# Mutating a minibinder against a Micromonosporaceae ATP-binding protein

The target was an ATP-binding protein from Micromonosporaceae: MGEDRQPQRDRASPPSAGPEAADLLDEPFTAATVTELRHLLAAHVASSGLTGDPADDFVLAVHELVTNAVRHGGGIGRLHLSRCDGVLRCTVTDYGAGQDDVPVDLPDADVPGGRGLWLAHHLTGTLALRRRPDGLAATVSAHLPAAPPDAGTGVGATRRG

The binder started as this sequence: QEEEEEEEEEEEEEFEEQKEDAKFFYKRLLYKIAMAEDPEEAIEIAQEELEDFIESSNITNPELIERLKFVAAEAIEKFLRKLRRKQ

Structure prediction before any mutation:
Amino acid sequence: MGEDRQPQRDRASPPSAGPEAADLLDEPFTAATVTELRHLLAAHVASSGLTGDPADDFVLAVHELVTNAVRHGGGIGRLHLSRCDGVLRCTVTDYGAGQDDVPVDLPDADVPGGRGLWLAHHLTGTLALRRRPDGLAATVSAHLPAAPPDAGTGVGATRRG
Amino acid sequence: QEEEEEEEEEEEEEFEEQKEDAKFFYKRLLYKIAMAEDPEEAIEIAQEELEDFIESSNITNPELIERLKFVAAEAIEKFLRKLRRKQ
């Protein structure tokens, strides 16, 4: 029994996500970090099992939300990527003016920032806009592919590659 | 001489990053140009998106800017070819 450390009862345990809900990425951003944020997002999307055209579309859709926050929402924002019940969800909040937590309709593509929002919805079919106290929150989602059935005994295939 | 070799490696890495950035810009631009109803709108979209990408990514390298202009022109030409085929 190699336990040489005392329990720390008066300290908070590390935060833990629920079994079906996981926070994958939570990052503030500015224009200076947009490209690195895009690459970081793409890596987490791939690690979640979303690949191919759906992954590219999701990353591109989120990038449009990020660019909107930089160009039209005050120059800074926050990106939150999470997974819950087989759905990958990304919310970009722009810290703009906001009061209540209410839904907002998709604006015309011709208004400033509208083309990016339109593209994010076109690519995913899921864009939801909400005005919140911390600004306009734009969310896109993707369904993750179903986990393959547990093959259990297919261990030999693990060395391909 | 060793300093020159180190500069060459940095230039090659920068060139590959520029190619990735230009590919991402081109793919993104193709989606947005497809929203255009006519050639004038496609050109306006391409110009706005070029300026947006340069500003939002803090791009100052003139070789990358020229490459982005080239791929923007290619995206416009691709739109025009598709528009002609639909007639």
């Amino acid at each position: 029994m190699g336990e040489d450390r005392q329990p720390q009862r008066d300290r908070a345990s590390p935060p833990s996500a629920g079994p079906e809900a996981a926070d994958l990425l939570d990052e503030p951003f500015t224009a200076a970090t947009v490209t690195e944020l895009r690459h970081l997002l793409a890596a987490h999307v791939a690690s979640s099992g979303l690949t191919g055209d759906p992954a590219d579309d999701f990353v591109l859709a989120v990038h449009e939300l990020v660019t909107n926050a930089v160009r039209h929402g005050g120059g800074i924002g926050r990106l939150h990527l999470s997974r819950c019940d087989g759905v990958l969800r990304c919310t970009v909040t722009d810290y703009g003016a906001g009061q209540d937590d209410v839904p907002v309709d998709l604006p015309d593509a011709d208004v400033p920032g509208g083309r990016g929002l339109w593209l994010a919805h076109h690519l995913t079919g899921t864009l939801a806009l909400r005005r919140r106290p911390d600004g306009l929150a734009a969310t896109v989602s993707a369904h993750l592919p179903a986990a393959p059935p547990d093959a259990g005994t297919g261990v030999g295939a693990t060395r391909r590659g | 001489q060793e300093e020159e070799e180190e500069e060459e490696e940095e230039e090659e890495e920068e060139f590959e990053e520029q190619k990735e950035d230009a590919k991402f810009f081109y793919k993104r631009l193709l989606y947005k140009i497809a929203m255009a109803e006519d050639p004038e709108e496609a050109i306006e979209i391409a110009q706005e998106e070029l300026e947006d990408f340069i500003e939002s990514s803090n791009i100052t390298n003139p070789e990358l800017i020229e490459r982005l202009k080239f791929v923007a022109a290619e995206a416009i030409e691709k739109f025009l070819r598709k528009l002609r085929r639909k007639q």

Every structure and binding outcome here was a computational prediction, and none was measured.

## 1. F24Q/E49K

Our first variant, F24Q/E49K, was expected to hurt binding badly relative to the starting design, which remained our reference. On the binder's first helix, F24 had rested against the target's R38, L60 and H63. On its second, E49 had formed a salt bridge with target R115. With the ring gone and the charge reversed, the binder could not be placed reliably.

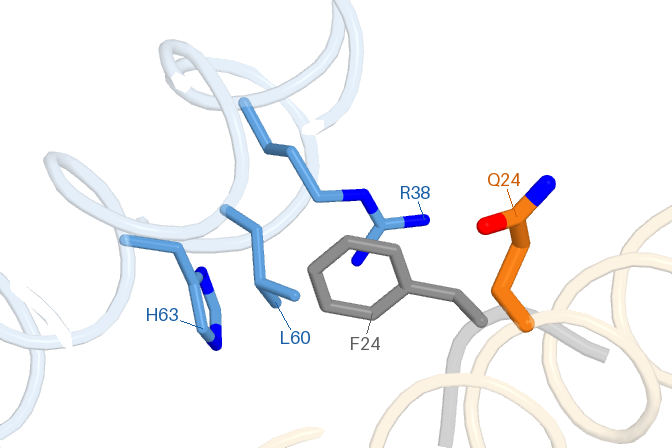
F24Q is overlaid on the reference pose near target R38, L60 and H63, with the old side chain gray, the new one orange and target residues blue. Throughout, dashed lines are the polar contacts of just the one model drawn; the description keeps to bonds found in a majority of the models.

## 2. E20Y/F24N

E20Y/F24N was also expected to hurt severely. Binder E20 had paired with target R38 and hydrogen-bonded to H39. Tyrosine removed that negative charge, while asparagine left a small polar group at 24. No convincing complex emerged, and either loss could have been responsible.

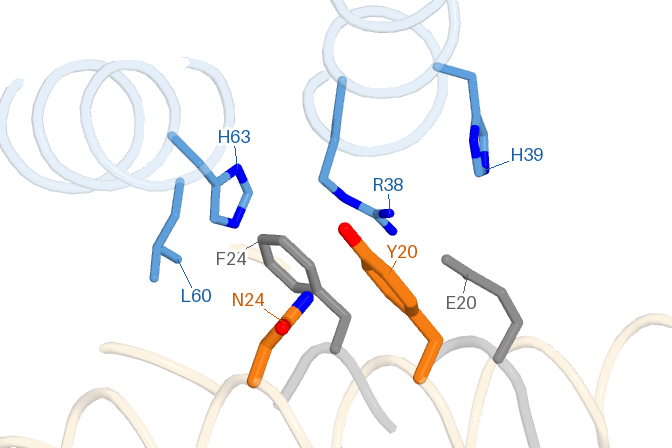
E20Y and F24N appear with target R38, H39, L60 and H63.

## 3. K32H/K82E

K32H/K82E was expected to help, and it became the reference. At binder position 32, histidine traded lysine's salt bridge to target E64 for a hydrogen bond and stayed against R115 and L119. Perhaps a mostly neutral ring sat more comfortably beside the positive R115. Position 82, on the third helix, had no lasting target contact before or after, though its contribution could not be separated.

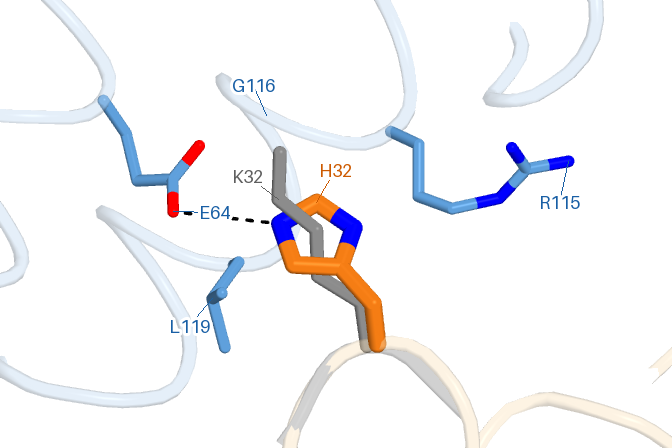
K32H is shown among target E64, R115, G116 and L119.

## 4. F24N/Y31F

With F24N/Y31F, the expected harm was large, and the pose became uncertain. In the reference, binder Y31 lay against target L60, L119 and L123 and hydrogen-bonded to D57. Phenylalanine kept the ring but lacked the hydroxyl for that bond. Suspicion also fell on losing F24, given the earlier setbacks.

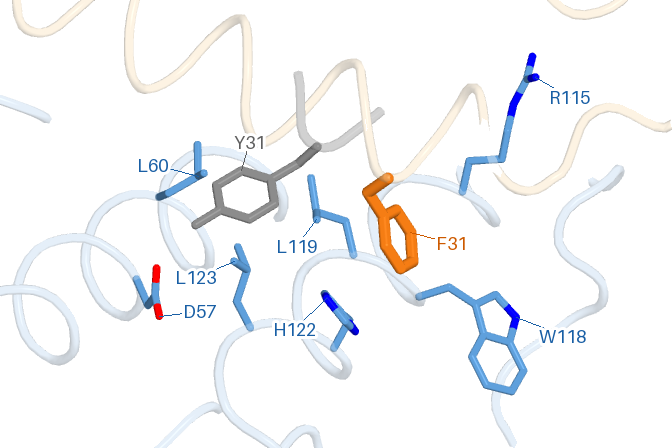
Y31F is drawn with target residues including D57, L60, L119 and L123.

## 5. D21N/F24Y

D21N/F24Y was expected to hurt. The binder's Y24 preserved the contacts with target R38, L60 and H63. Neutral N21, however, gave up aspartate's salt bridge to R38 and only grazed that residue and T35. Binder E20 picked up a bridge to R38, apparently too little to offset the lost charge or the added hydroxyl.

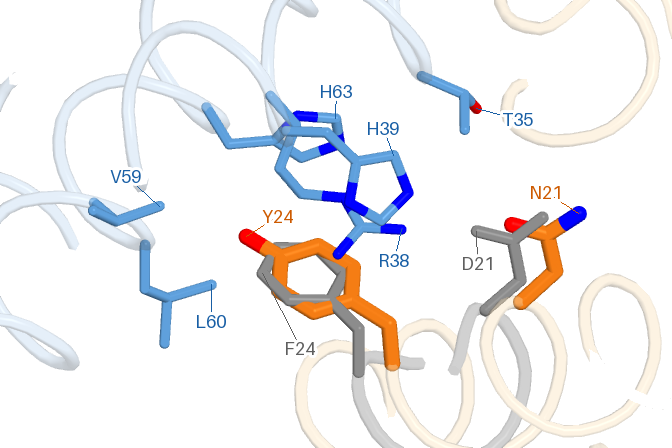
D21N and F24Y appear beside target T35, R38, H39, L60 and H63.

## 6. F24E/K27Y

The prediction for F24E/K27Y was that it would hurt greatly. Binder K27 had only brushed target D56, whereas F24 had been well seated. Putting a carboxylate beside the target's hydrophobic L60 seemed the likelier problem, even with R38 nearby, but there was no dependable pose to check.

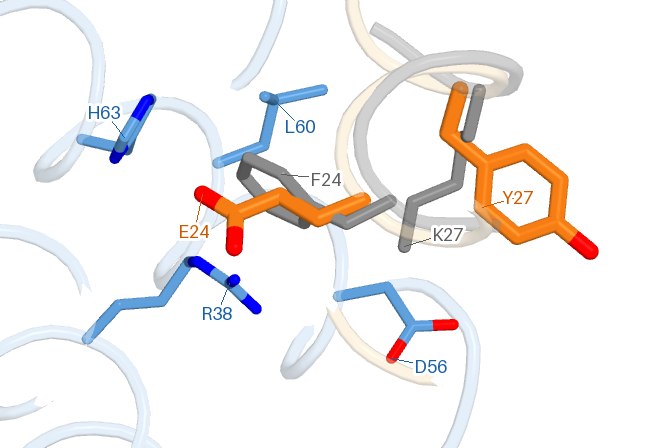
F24E and K27Y are overlaid on the reference pose near target R38, D56, L60 and H63.

## 7. F24Q/S56E

F24Q/S56E, too, was expected to hurt badly. The binder again lost its ring at 24, while S56, which had touched target R71, became acidic. Any attraction between that glutamate and the arginine was not enough to yield a credible complex.

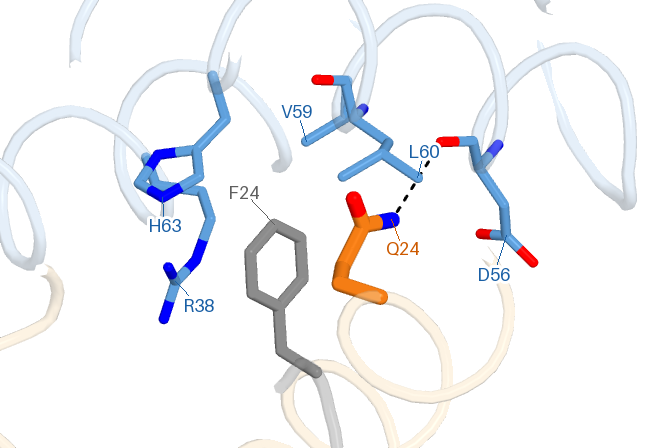
F24Q is shown with target R38, D56, V59, L60 and H63.

## 8. K27R/S56L

K27R/S56L was expected to help, so both mutations joined the reference. Where lysine had skimmed target D56, binder R27 formed a salt bridge with D57. L56 reached target A31 and V70 while keeping serine's contact with R71, and binder E17 gained a hydrogen bond to target H39. Charge pairing and broader nonpolar contact were both plausible contributors.

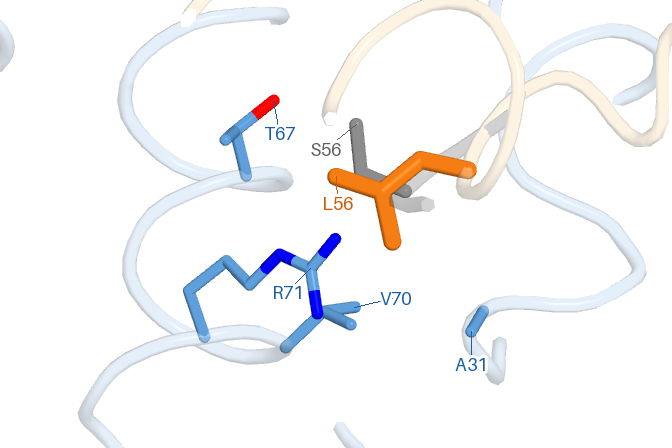
S56L appears alongside target A31, T67, V70 and R71.

## 9. E49L/D52E

Further help was expected from E49L/D52E, which was carried forward. The binder's longer E52 kept the salt bridge to target R71 and also reached T67. Yet L49 gave up the bridge to target R115 without finding a steady partner, and binder L56 lost touch with R71. Glutamate's reach may have mattered, but the contacts did not fully explain the gain.

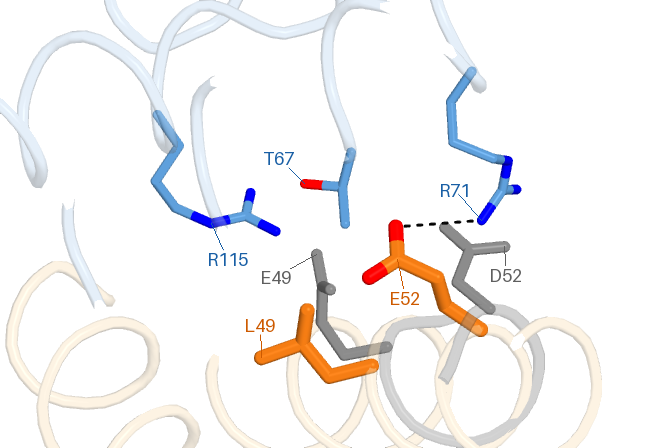
E49L and D52E are drawn with target T67, R71 and R115.

## 10. R28M/S57Q

R28M/S57Q was expected to hurt. Binder R28 had stretched along target L60 and H63 to pair with E64, and methionine retained only L60. Q57 added hydrogen bonding around target T35 and R38, but binder E17 lost its bond to H39 and E52 its contact with T67. Losing arginine's mix of length and charge probably outweighed the additions.

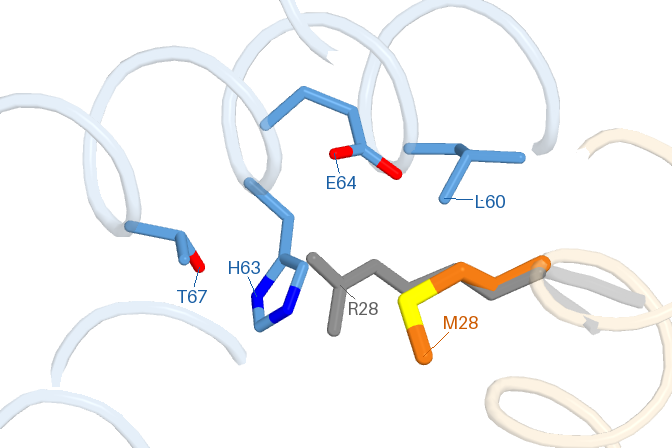
R28M is shown beside target L60, H63, E64 and T67.

## 11. E13Y/E17R

E13Y/E17R was expected to make little difference, and the reference stood. Binder position 13 had no persistent target contact with either side chain. At 17, arginine touched and hydrogen-bonded to target H39 as glutamate had, suggesting that this contact accepted either charge.

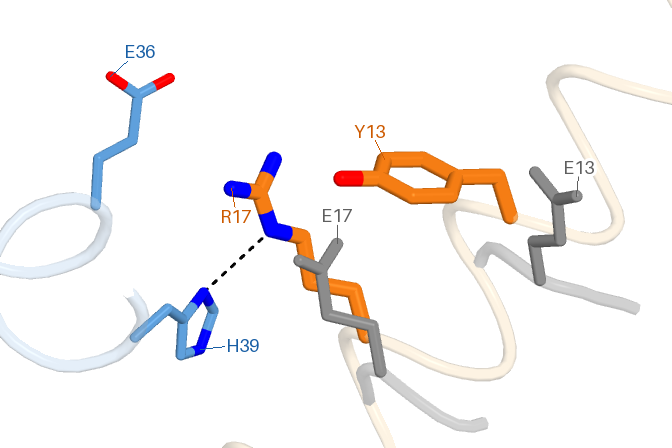
E13Y and E17R appear with target E36 and H39.

## 12. F24W/L56K

For F24W/L56K, the expected effect was harmful. Binder W24 still met target R38, L60 and H63, and K56 still met A31, although binder E52 slipped away from T67. Such similar contacts explained little. The larger ring may have fitted less well, or lysine may have been unwelcome near target R71.

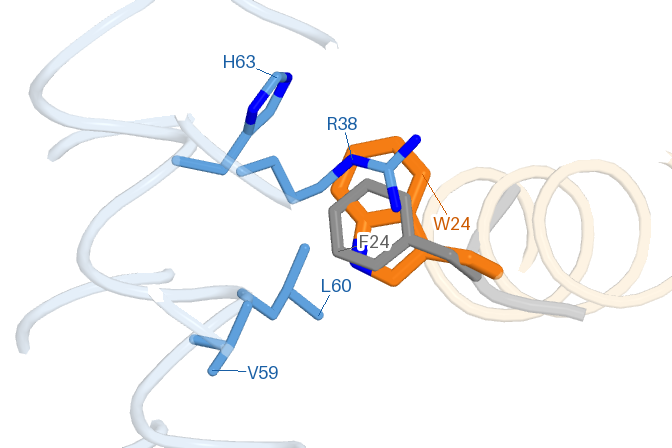
F24W is drawn among target R38, V59, L60 and H63.

## 13. R28I/Y31H

R28I/Y31H was expected to hurt considerably. Binder I28 kept only target H63, surrendering the salt bridge to E64. H31 stayed against target L119 and L123 but lost the hydrogen bond to D57. Neither reached L60 any longer, so the shorter side chains seemed to sacrifice both polar partners and hydrophobic cover.

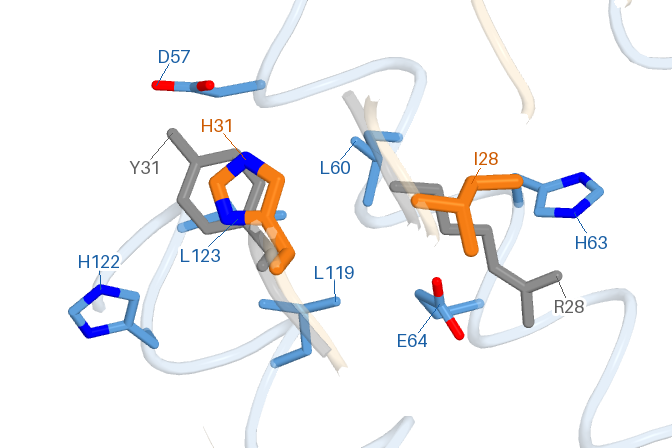
R28I and Y31H appear with target D57, L60, H63, E64, L119 and L123.

## 14. M35S/E52R

Severe harm was expected from M35S/E52R. Binder M35 had leaned on target R115 and L119, and the small serine held neither. R52 replaced the salt bridge to target R71 with neighboring positive charges, and binder E17 lost its bond to H39. Repulsion and lost packing may both have contributed.

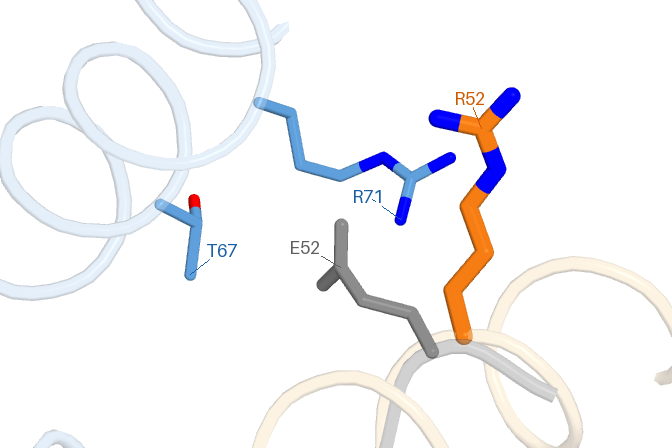
E52R is shown next to target T67 and R71.

## 15. F24I/R28F

F24I/R28F was expected to hurt sharply, and it left no trustworthy pose. Binder F24 and R28 had shared target L60 and H63. Both replacements were hydrophobic, but isoleucine lacked a flat ring and phenylalanine could not form a salt bridge with target E64. Hydrophobicity alone appeared insufficient.

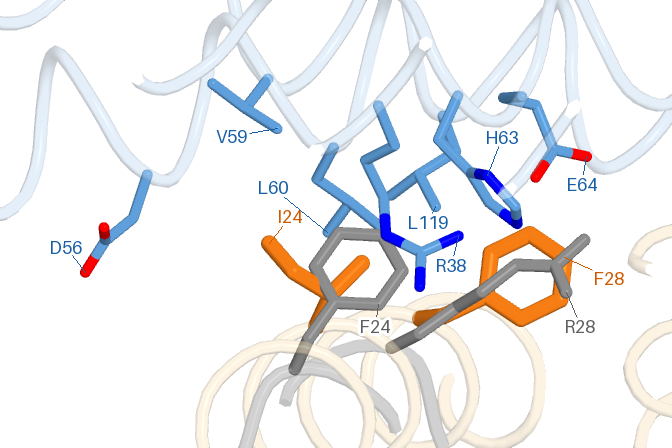
F24I and R28F are drawn with target residues including R38, L60, H63 and E64.

## 16. Y31F/L56F

Y31F/L56F was expected to leave binding about unchanged and was not kept. Binder F31 held onto target L60, L119 and L123 but lost the bond to D57. F56 spread from target A31 onto V34, T67, V70 and R71, with a backbone hydrogen bond to T35. The effects may have canceled, or both may have been small. Either way, F24N looked the likelier culprit in variant 4.

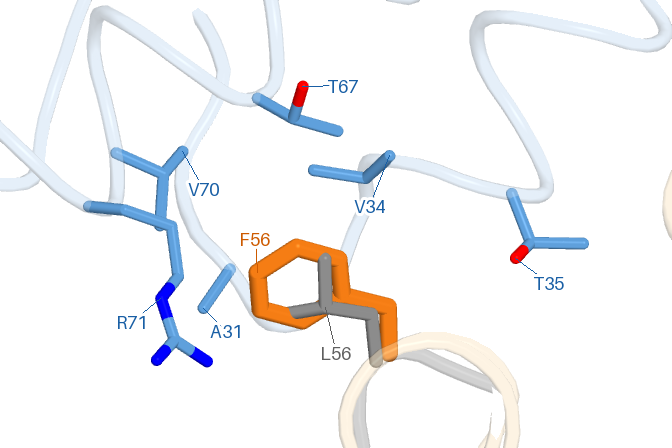
L56F appears among target A31, V34, T35, T67, V70 and R71.

## The best design and what the predictions favored

Variant 9 was the overall best, carrying K27R/K32H/E49L/D52E/S56L/K82E. It was predicted to bind far better than the start, with a confidently modeled interface.

Its sequence was: QEEEEEEEEEEEEEFEEQKEDAKFFYRRLLYHIAMAEDPEEAIEIAQELLEEFIELSNITNPELIERLKFVAAEAIEKFLRELRRKQ

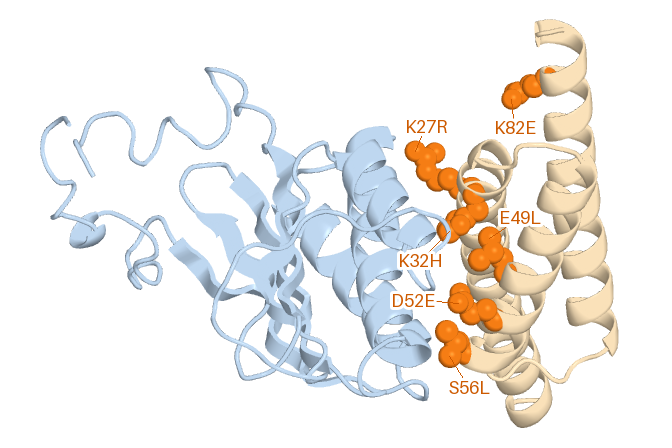
The whole final complex shows the target in pale blue and the binder in pale orange, with mutated side chains as orange spheres.

So what did this target want? On the binder's first helix, the predictions favored rings at 24 and 31 against the target's L60, H63, L119 and L123, with methionine alongside at 35. Phenylalanine looked best at 24, although that position never changed alone. Variants with other aromatics there kept a pose but fared worse, and every variant with a nonaromatic replacement lost it.

Around those rings, the favored design matched the target's polar groups. Binder D21 paired with target R38, R27 with D53 and D57, and R28 with E64, while binder H32 hydrogen-bonded to E64 and R115. On the second helix, I45 and E48 met target R115, E52 paired with R71, S57 bonded to T35, and position 56 accommodated leucine or phenylalanine.

With the caution that mutations always came in pairs, the predictions argued against removing the ring at 24, neutralizing 21 or 28, shrinking the ring at 31 or the side chain at 35, and placing positive charge near the target's R71.